# Tuning a minibinder against the Mini-circle protein

The binder covered a mostly helical surface on the Mini-circle protein from Actinomycetota. Aromatic and other nonpolar side chains made up much of that surface, with arginines and acidic residues among and around them. The binder itself was a 63-residue minibinder with three helices.

Target sequence: MSDARFAWMASEREVSLHYLNAMRDAVVRVSEGLSEERQREPGVESGTNLLGLVRHLTWVEQHWFQRVFLGEEPGTTDSMVVPAGQSRDEIVAAYRKACARSDDIVRAASDLGVLAARANPGEQVRVPLRVIVTHLIEETARHAGHADILRERLDGVTAL

Starting binder: SPFFFGSEEAIRLLAEKLSKDPIARRYFYKVFRRFFDRAIDDGDDDASSFFFRFFVELRRLSS

Structure prediction before any mutation:
């Protein structure tokens, strides 16, 4: 690795986190226009609330890394509903804080083969950390893709 | 170069996940392509080789 921008390619852990962070950044970029978007959005049945999607992904980060992998109880609930008075900056900051904690958890593990403290609810198997990170890459990419399509329909902007 | 892409297991797991999730796959490739193009533009042969091999493996497992 000859460039610091690509130093992450030296390990499975850092490659995985790099891809996950790329998807996390895409989600945040897509949401940048909608907390201040025209007042036609609240209450729509179409699920056009991009900030709610960031809140959902915050819960997903906490659920998989904190609750499932570490066995903690972060005390959060999954909701797409944006609380009254909560700004975009607050929602994004909470997401980035959860993501930073997730990265700390991944970097503190001895390797990506370490089994989660718990099985995911409804499942029978404690999965290795590698499975959790890969699932987060997939889910974050899916939601970034949904958000990108939704944003394009609203005003023609894409997250790239 | 000592090219630690992550384990082959990790690449296969990601490819399996993406093969079952077309929206995730499309968006991941969109971002991945940007990384590849950046590595090419920067003249970083190690990075561009990494992205090319990763792309080939993902295509193989997705076909």
């Amino acid at each position: 690795m000859s460039d610091a921008r690509f130093a992450w390619m030296a390990s499975e852990r850092e490659v995985s986190l790099h891809y996950l962070n790329a998807m996390r950044d895409a989600v945040v970029r897509v949401s940048e226009g909608l907390s201040e978007e025209r007042q036609r959005e609240p209450g729509v049945e179409s699920g056009t609330n991009l900030l709610g999607l960031v809140r959902h992904l915050t819960w997903v980060e906490q659920h998989w890394f904190q609750r499932v992998f570490l066995g903690e109880e972060p005390g959060t609930t999954d909701s797409m509903v944006v609380p009254a008075g909560q700004s975009r900056d607050e929602i994004v900051a909470a997401y980035r804080k959860a993501c930073a904690r997730s990265d700390d958890i991944v970097r503190a593990a001895s390797d990506l083969g370490v089994l989660a403290a718990r099985a995911n609810p409804g499942e029978q198997v404690r999965v290795p950390l590698r499975v959790i990170v890969t699932h987060l890459i997939e889910e974050t990419a899916r939601h970034a893709g949904h958000a990108d399509i939704l944003r394009e329909r609203l005003d023609g902007v894409t997250a790239l | 170069s000592p090219f630690f892409f992550g384990s082959e297991e990790a690449i296969r797991l990601l490819a399996e996940k993406l093969s079952k999730d077309p929206i995730a796959r499309r968006y991941f490739y969109k971002v991945f392509r940007r990384f590849f193009d950046r590595a090419i533009d920067d003249g970083d042969d190690d990075a561009s080789s990494f992205f090319f091999r990763f792309f080939v493996e993902l295509r193989r497992l997705s076909s």

All structures and outcomes here came from computational prediction, and none from a lab measurement. Each mutant was built on the best design up to that point, the working design, and compared with it.

## K17L

With K17L in place, predicted binding fell. In the binder's first helix, K17 had rested against target T134, H135 and E138, forming a salt bridge with the glutamate. Leucine cannot pair with an acid, which may explain the drop, although the mutant could not be placed reliably on the target. Lysine stayed.

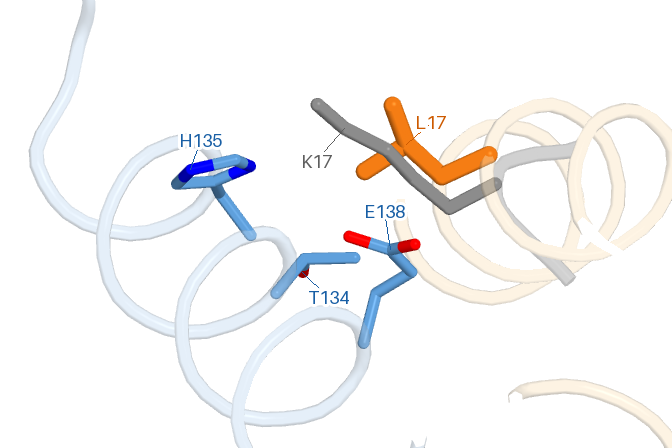
K17L beside target T134, H135 and E138, with the old side chain gray, the new one orange and target residues blue. In every panel, a dashed line is a polar contact in that particular model; the description keeps to bonds found in a majority of the models.

## D21I

D21I made the binder a worse predicted partner for the target. Binder D21, in the loop after the first helix, formed a salt bridge with target R142 while sitting near the like charge of E138. The mutant's position was uncertain, but losing the bridge plausibly cost more than relieving the repulsion gained. Aspartate was kept.

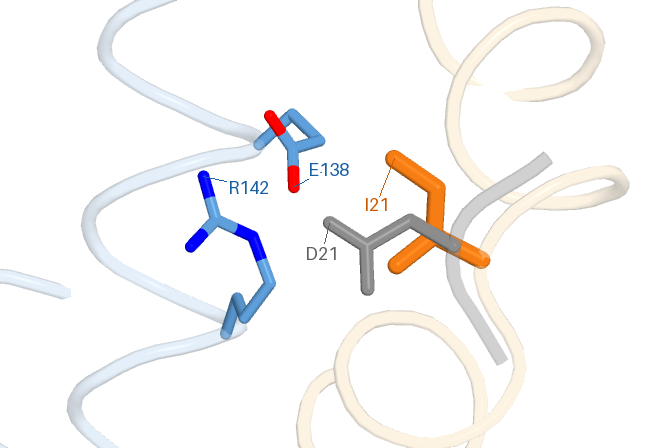
D21I with target E138 and R142.

## Y27K

Computationally, the binder carrying Y27K bound far less well than the working design. From the binder's second helix, Y27 had lain across target A26, A144, G145, D148 and L160. Alanine and glycine leave room for a broad ring to approach the backbone. Lysine gave no dependable arrangement, and probably covered that patch poorly despite the nearby acid.

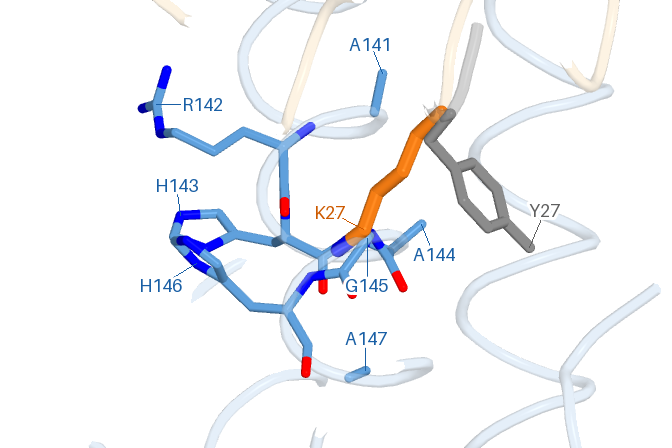
Y27K laid onto the earlier design's pose, beside target residues A141 through A147.

## Y27H

Versus the working design, Y27H was also predicted to bind much worse, again without a well-defined complex. Histidine retained a ring, but a smaller and more polar one. Together, the two swaps suggested that this patch favored tyrosine's larger hydrophobic face, and Y27 remained.

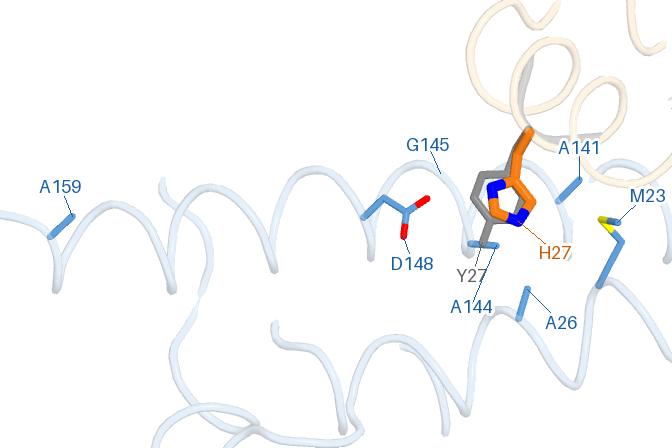
Y27H among target M23, A26, A144, G145 and D148.

## F3L and K30Q

In the modelled complex, the F3L and K30Q mutant bound less favorably than the working design. Binder F3, in the opening loop, had touched target M9. Binder K30, in the second helix, had met target L160 and formed a salt bridge with D148. Shrinking one side chain or neutralizing the other could have hurt, but the unresolved placement did not distinguish them. Neither swap was kept.

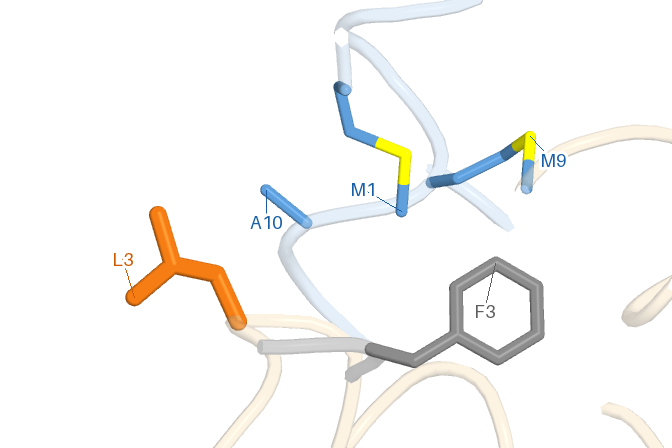
F3L laid onto the earlier design's pose, near target M1, M9 and A10.

## L13I

L13I appeared to impair predicted binding, though with some doubt. Binder L13 had leaned on target R130 and T134 from the first helix. Isoleucine branches closer to the backbone and may have fitted that helix less comfortably, but the mutant's contacts were too uncertain to tell. The working design stood.

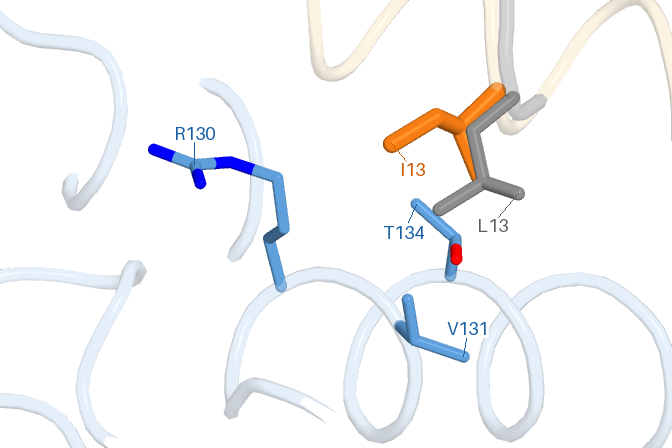
L13I next to target R130, V131 and T134.

## F32M

With F32M in place, predicted binding rose sharply. F32, in the binder's second helix, had only grazed target Y19, whereas methionine settled against it. A flexible, unbranched side chain can bend to follow a surface that a rigid ring meets awkwardly, which may have been the advantage. This mutant became the working design.

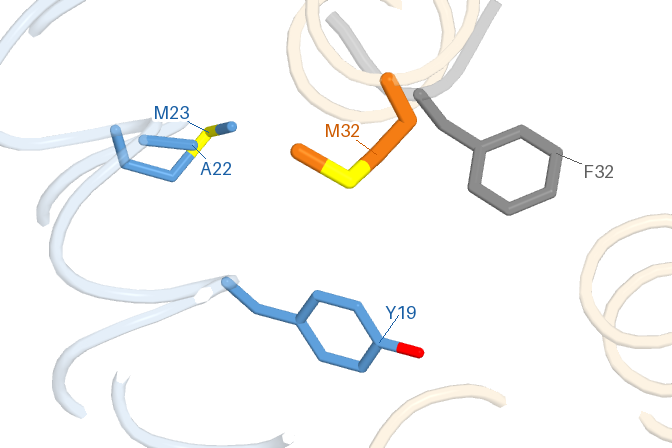
F32M beside target Y19, A22 and M23.

## A10Y

A10Y left the binder with much weaker predicted binding. In the first helix, alanine had touched target E12, and tyrosine reached further to S16, Y19 and T134. Binder F4 also picked up target S11 and E12. However, binder K17 lost its salt bridge with target E138, and binder K30 and V31 left target L160. The ring may have gained local contact by shifting the rest of the interface. It was not adopted.

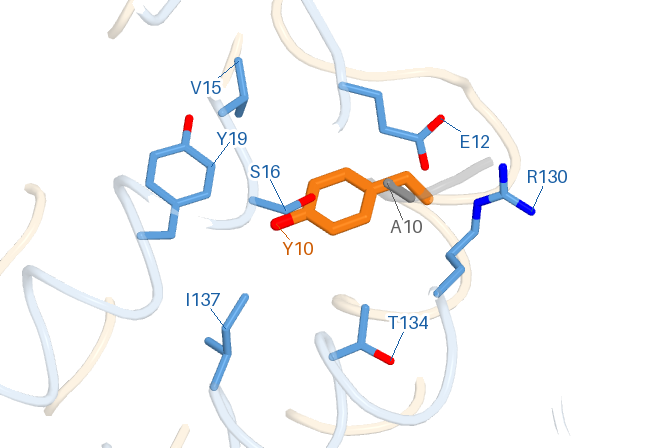
A10Y with target E12, S16, Y19 and T134 among its neighbors.

## F51Y

Computationally, the F51Y mutant compared favorably with the working design. F51, in the binder's third helix, had sat against target W8. Tyrosine kept that contact and added contact and a hydrogen bond with target H18, so the hydroxyl's polar partner likely accounted for the gain. Nearby, binder D46 replaced D44 and A47 against target F6. The working design now carried F32M and F51Y.

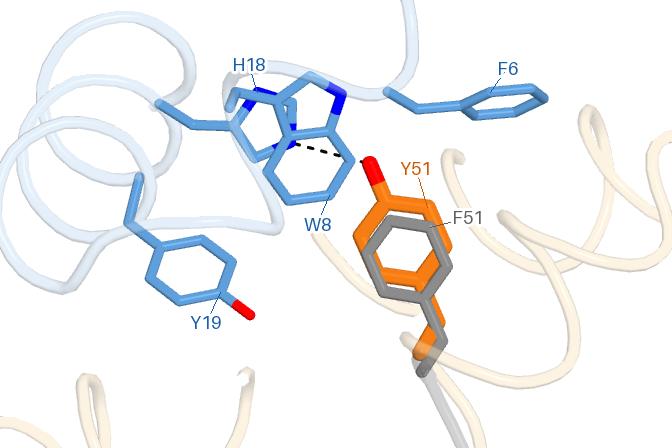
F51Y near target F6, W8, H18 and Y19.

## A24I

Against the working design, A24I was predicted to bind far worse. Binder A24, early in the second helix, had nestled among target E138, A141 and R142. No trustworthy complex emerged for isoleucine. The likely problem was space, since a bulky branched side chain would hold closely approaching helices apart. Alanine stayed.

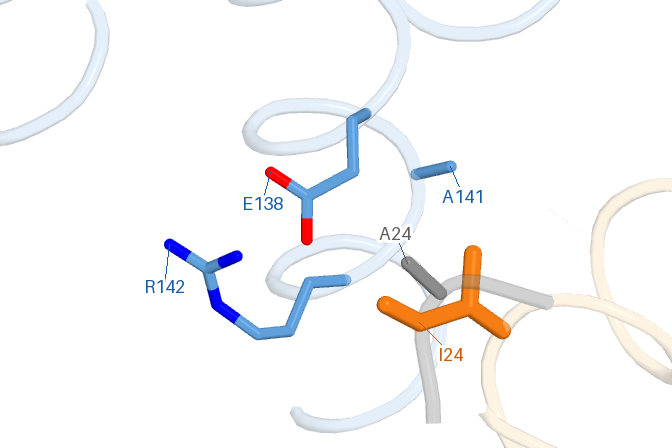
A24I facing target E138, A141 and R142.

## A24I and D46Y

In the modelled complex, A24I combined with D46Y bound much less favorably than the working design. Binder D46 had touched target F6 from the third helix, where tyrosine could in principle offer aromatic contact. The mutant lacked a settled position, and because A24I alone had already caused a large drop, little could be learned about D46Y. Both were dropped.

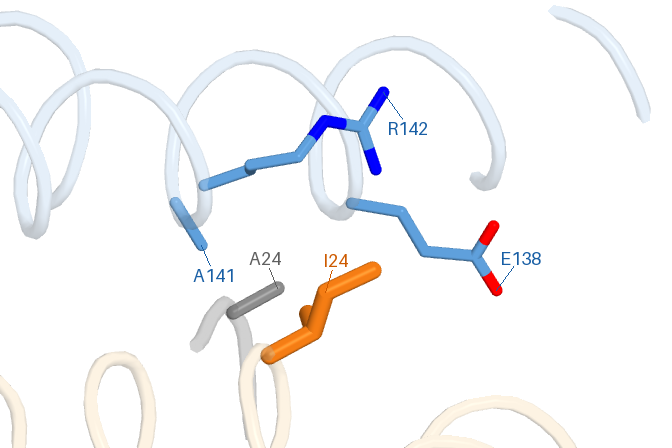
A24I from the double mutant, with target E138, A141 and R142.

## G6N

G6N appeared to leave modelled binding unaffected. Binder G6, in the opening loop, had only brushed target E12, and asparagine made no consistent contact with the target. The position seemed too peripheral for an added amide to matter, so glycine remained.

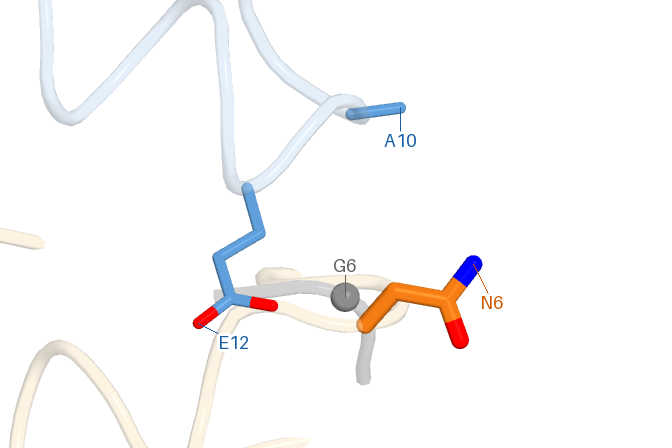
G6N near target A10 and E12.

## F28K

With F28K in place, predicted binding fell steeply. F28, in the binder's second helix, had filled a hydrophobic patch formed by target Y19, M23 and I137. The mutant could not be positioned with any certainty. Lysine would remove the ring and bring a charge into nonpolar surroundings, a likely double penalty. Phenylalanine was retained.

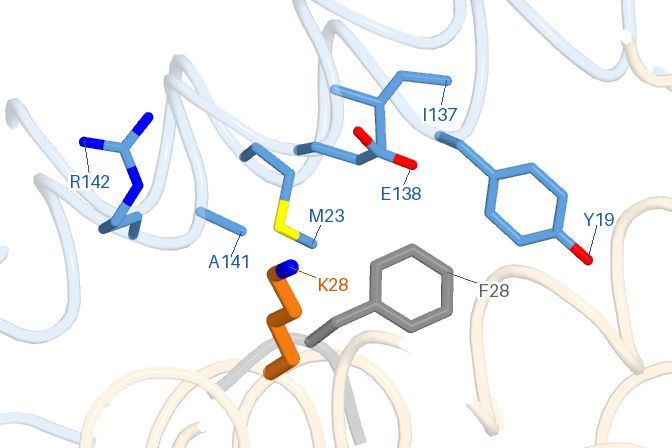
F28K with target Y19, M23, I137 and nearby residues.

## F3W

F3W made no real difference to predicted binding. Binder F3 had rested on target M9, while tryptophan only skimmed target F6, M9 and A10. The larger ring apparently found no snug site at this edge of the interface, and the working design was unchanged.

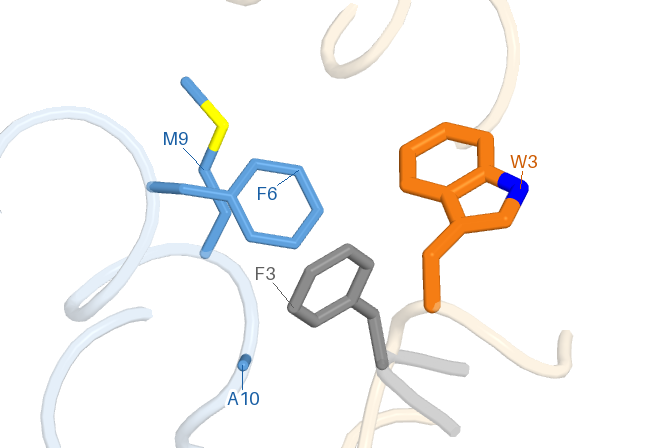
F3W alongside target F6, M9 and A10.

## L14F

Computationally, the binder carrying L14F bound comparably to the working design. Leucine and phenylalanine both met target T134 and I137 from the binder's first helix. The site seemed to accept either hydrophobic shape without rewarding extra bulk, so leucine stayed.

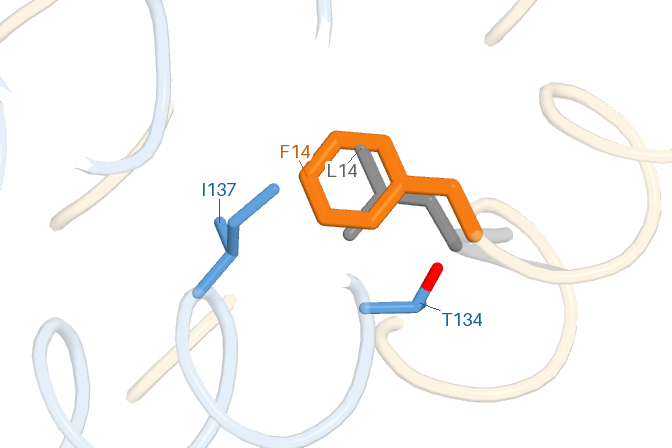
L14F against target T134 and I137.

## A10K

Versus the working design, A10K was predicted to bind much worse. Binder A10 touched target E12, so a salt bridge might have looked available, but the mutant yielded no reliable complex. Repulsion from nearby target R130 was one possibility, although the contacts could not establish a cause. The swap was discarded.

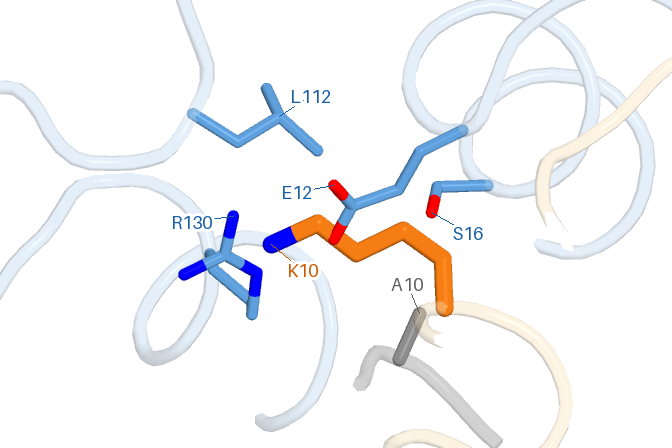
A10K laid onto the earlier design's pose, near target E12, S16 and R130.

## A24V and D44R

In the modelled complex, the A24V and D44R mutant bound far less favorably than the working design. Valine still touched target E138 and R142 but lost A141. Binder D21 lost contact with target E138 and R142, as did binder L14 with target T134. In the loop before the third helix, D44R removed a salt bridge with target R5 and offered no lasting replacement. Crowding at binder position 24 would fit the isoleucine result, but either swap could have contributed. Neither was kept.

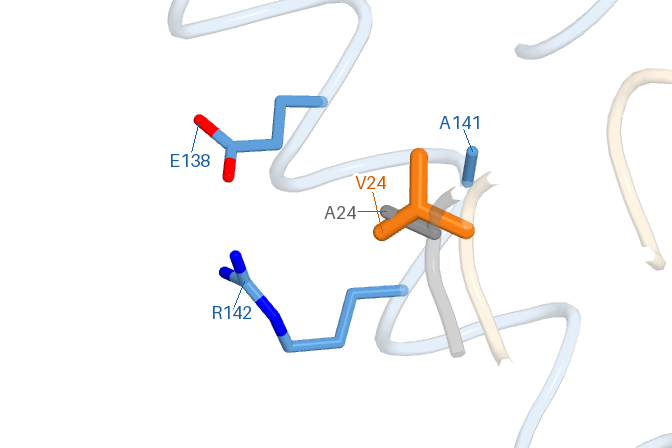
A24V beside target E138, A141 and R142.

## F50I

F50I appeared to leave predicted binding about the same. From the binder's third helix, F50 had touched target W8, M9 and V15, and isoleucine held on to W8 and M9. Hydrophobic cover there seemed sufficient without a ring. With nothing gained, F50 remained.

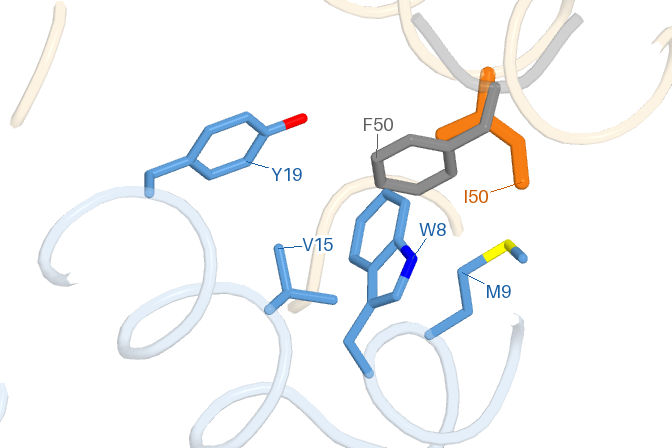
F50I among target W8, M9, V15 and Y19.

## A10Y and L13Y

With A10Y and L13Y together, predicted binding rose. Where alanine had touched only target E12, binder Y10 also met V15 and Y19 and hydrogen-bonded to S16. Binder Y13 kept target T134 but gave up leucine's contacts with R130 and V131. Elsewhere, binder L18 gained target E138 and binder D46 gained M9, while binder E9 left R130 and binder L14 left T134.

A10Y alone had fared badly, so the neighboring swap may have let its ring sit differently. However, F51Y had also arrived since then, and L13Y was never tried alone, so neither swap could take the credit. Both were carried forward.

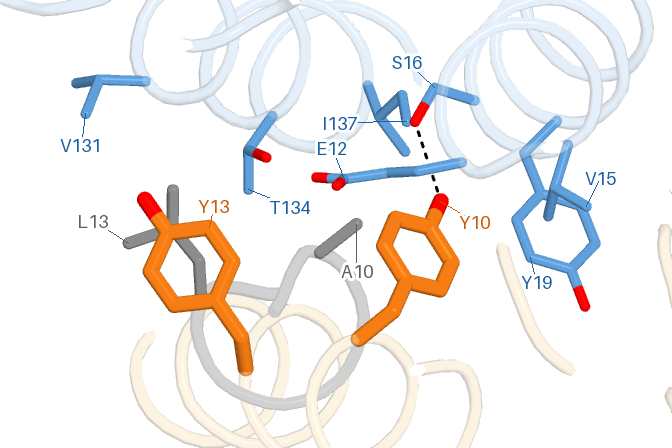
A10Y and L13Y with target E12, V15, S16, Y19 and T134.

## The resulting design

The best design overall carried A10Y, L13Y, F32M and F51Y. It was predicted to bind far better than the starting binder, with a confidently modelled interface.

Final binder: SPFFFGSEEYIRYLAEKLSKDPIARRYFYKVMRRFFDRAIDDGDDDASSFYFRFFVELRRLSS

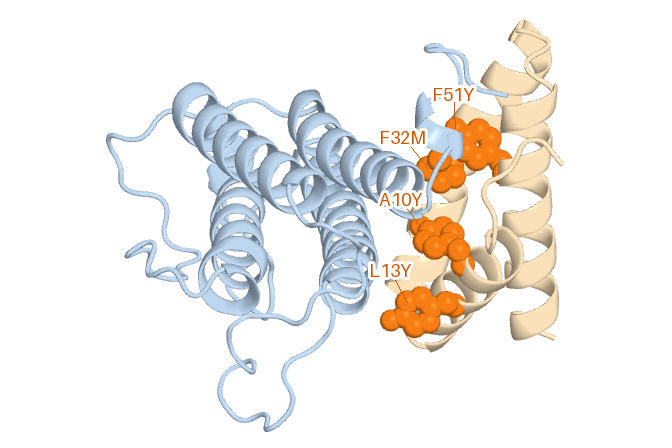
The final complex, with the target pale blue, the binder pale orange and the changed side chains as orange spheres.

## What this target wants from a binder

The predictions favored a hydrophobic center on the binder's second helix: F28 against target Y19, M23 and I137, flexible M32 against Y19 and M23, and the broad ring of Y27 over A144 and G145. Binder position 24 did best as a small alanine beside target A141.

Polar groups were favored where they had partners, as with binder D21 at target R142 and Y51 at H18. Binder Y10 bonded to target S16, but was favored only in a design that also had Y13 and Y51. Lysine beat leucine at binder position 17, although its salt bridge was absent from the final model. Binder K30 kept its bridge to target D148 but was never tested alone.

Binder positions 14 and 50 accepted other hydrophobic side chains, while F3W and G6N changed little. The predictions argued against lysine at binder positions 10, 27 or 28, histidine at 27, and branched bulk at 24. They also warned against judging a swap by its own new contacts without checking what the rest of the interface lost.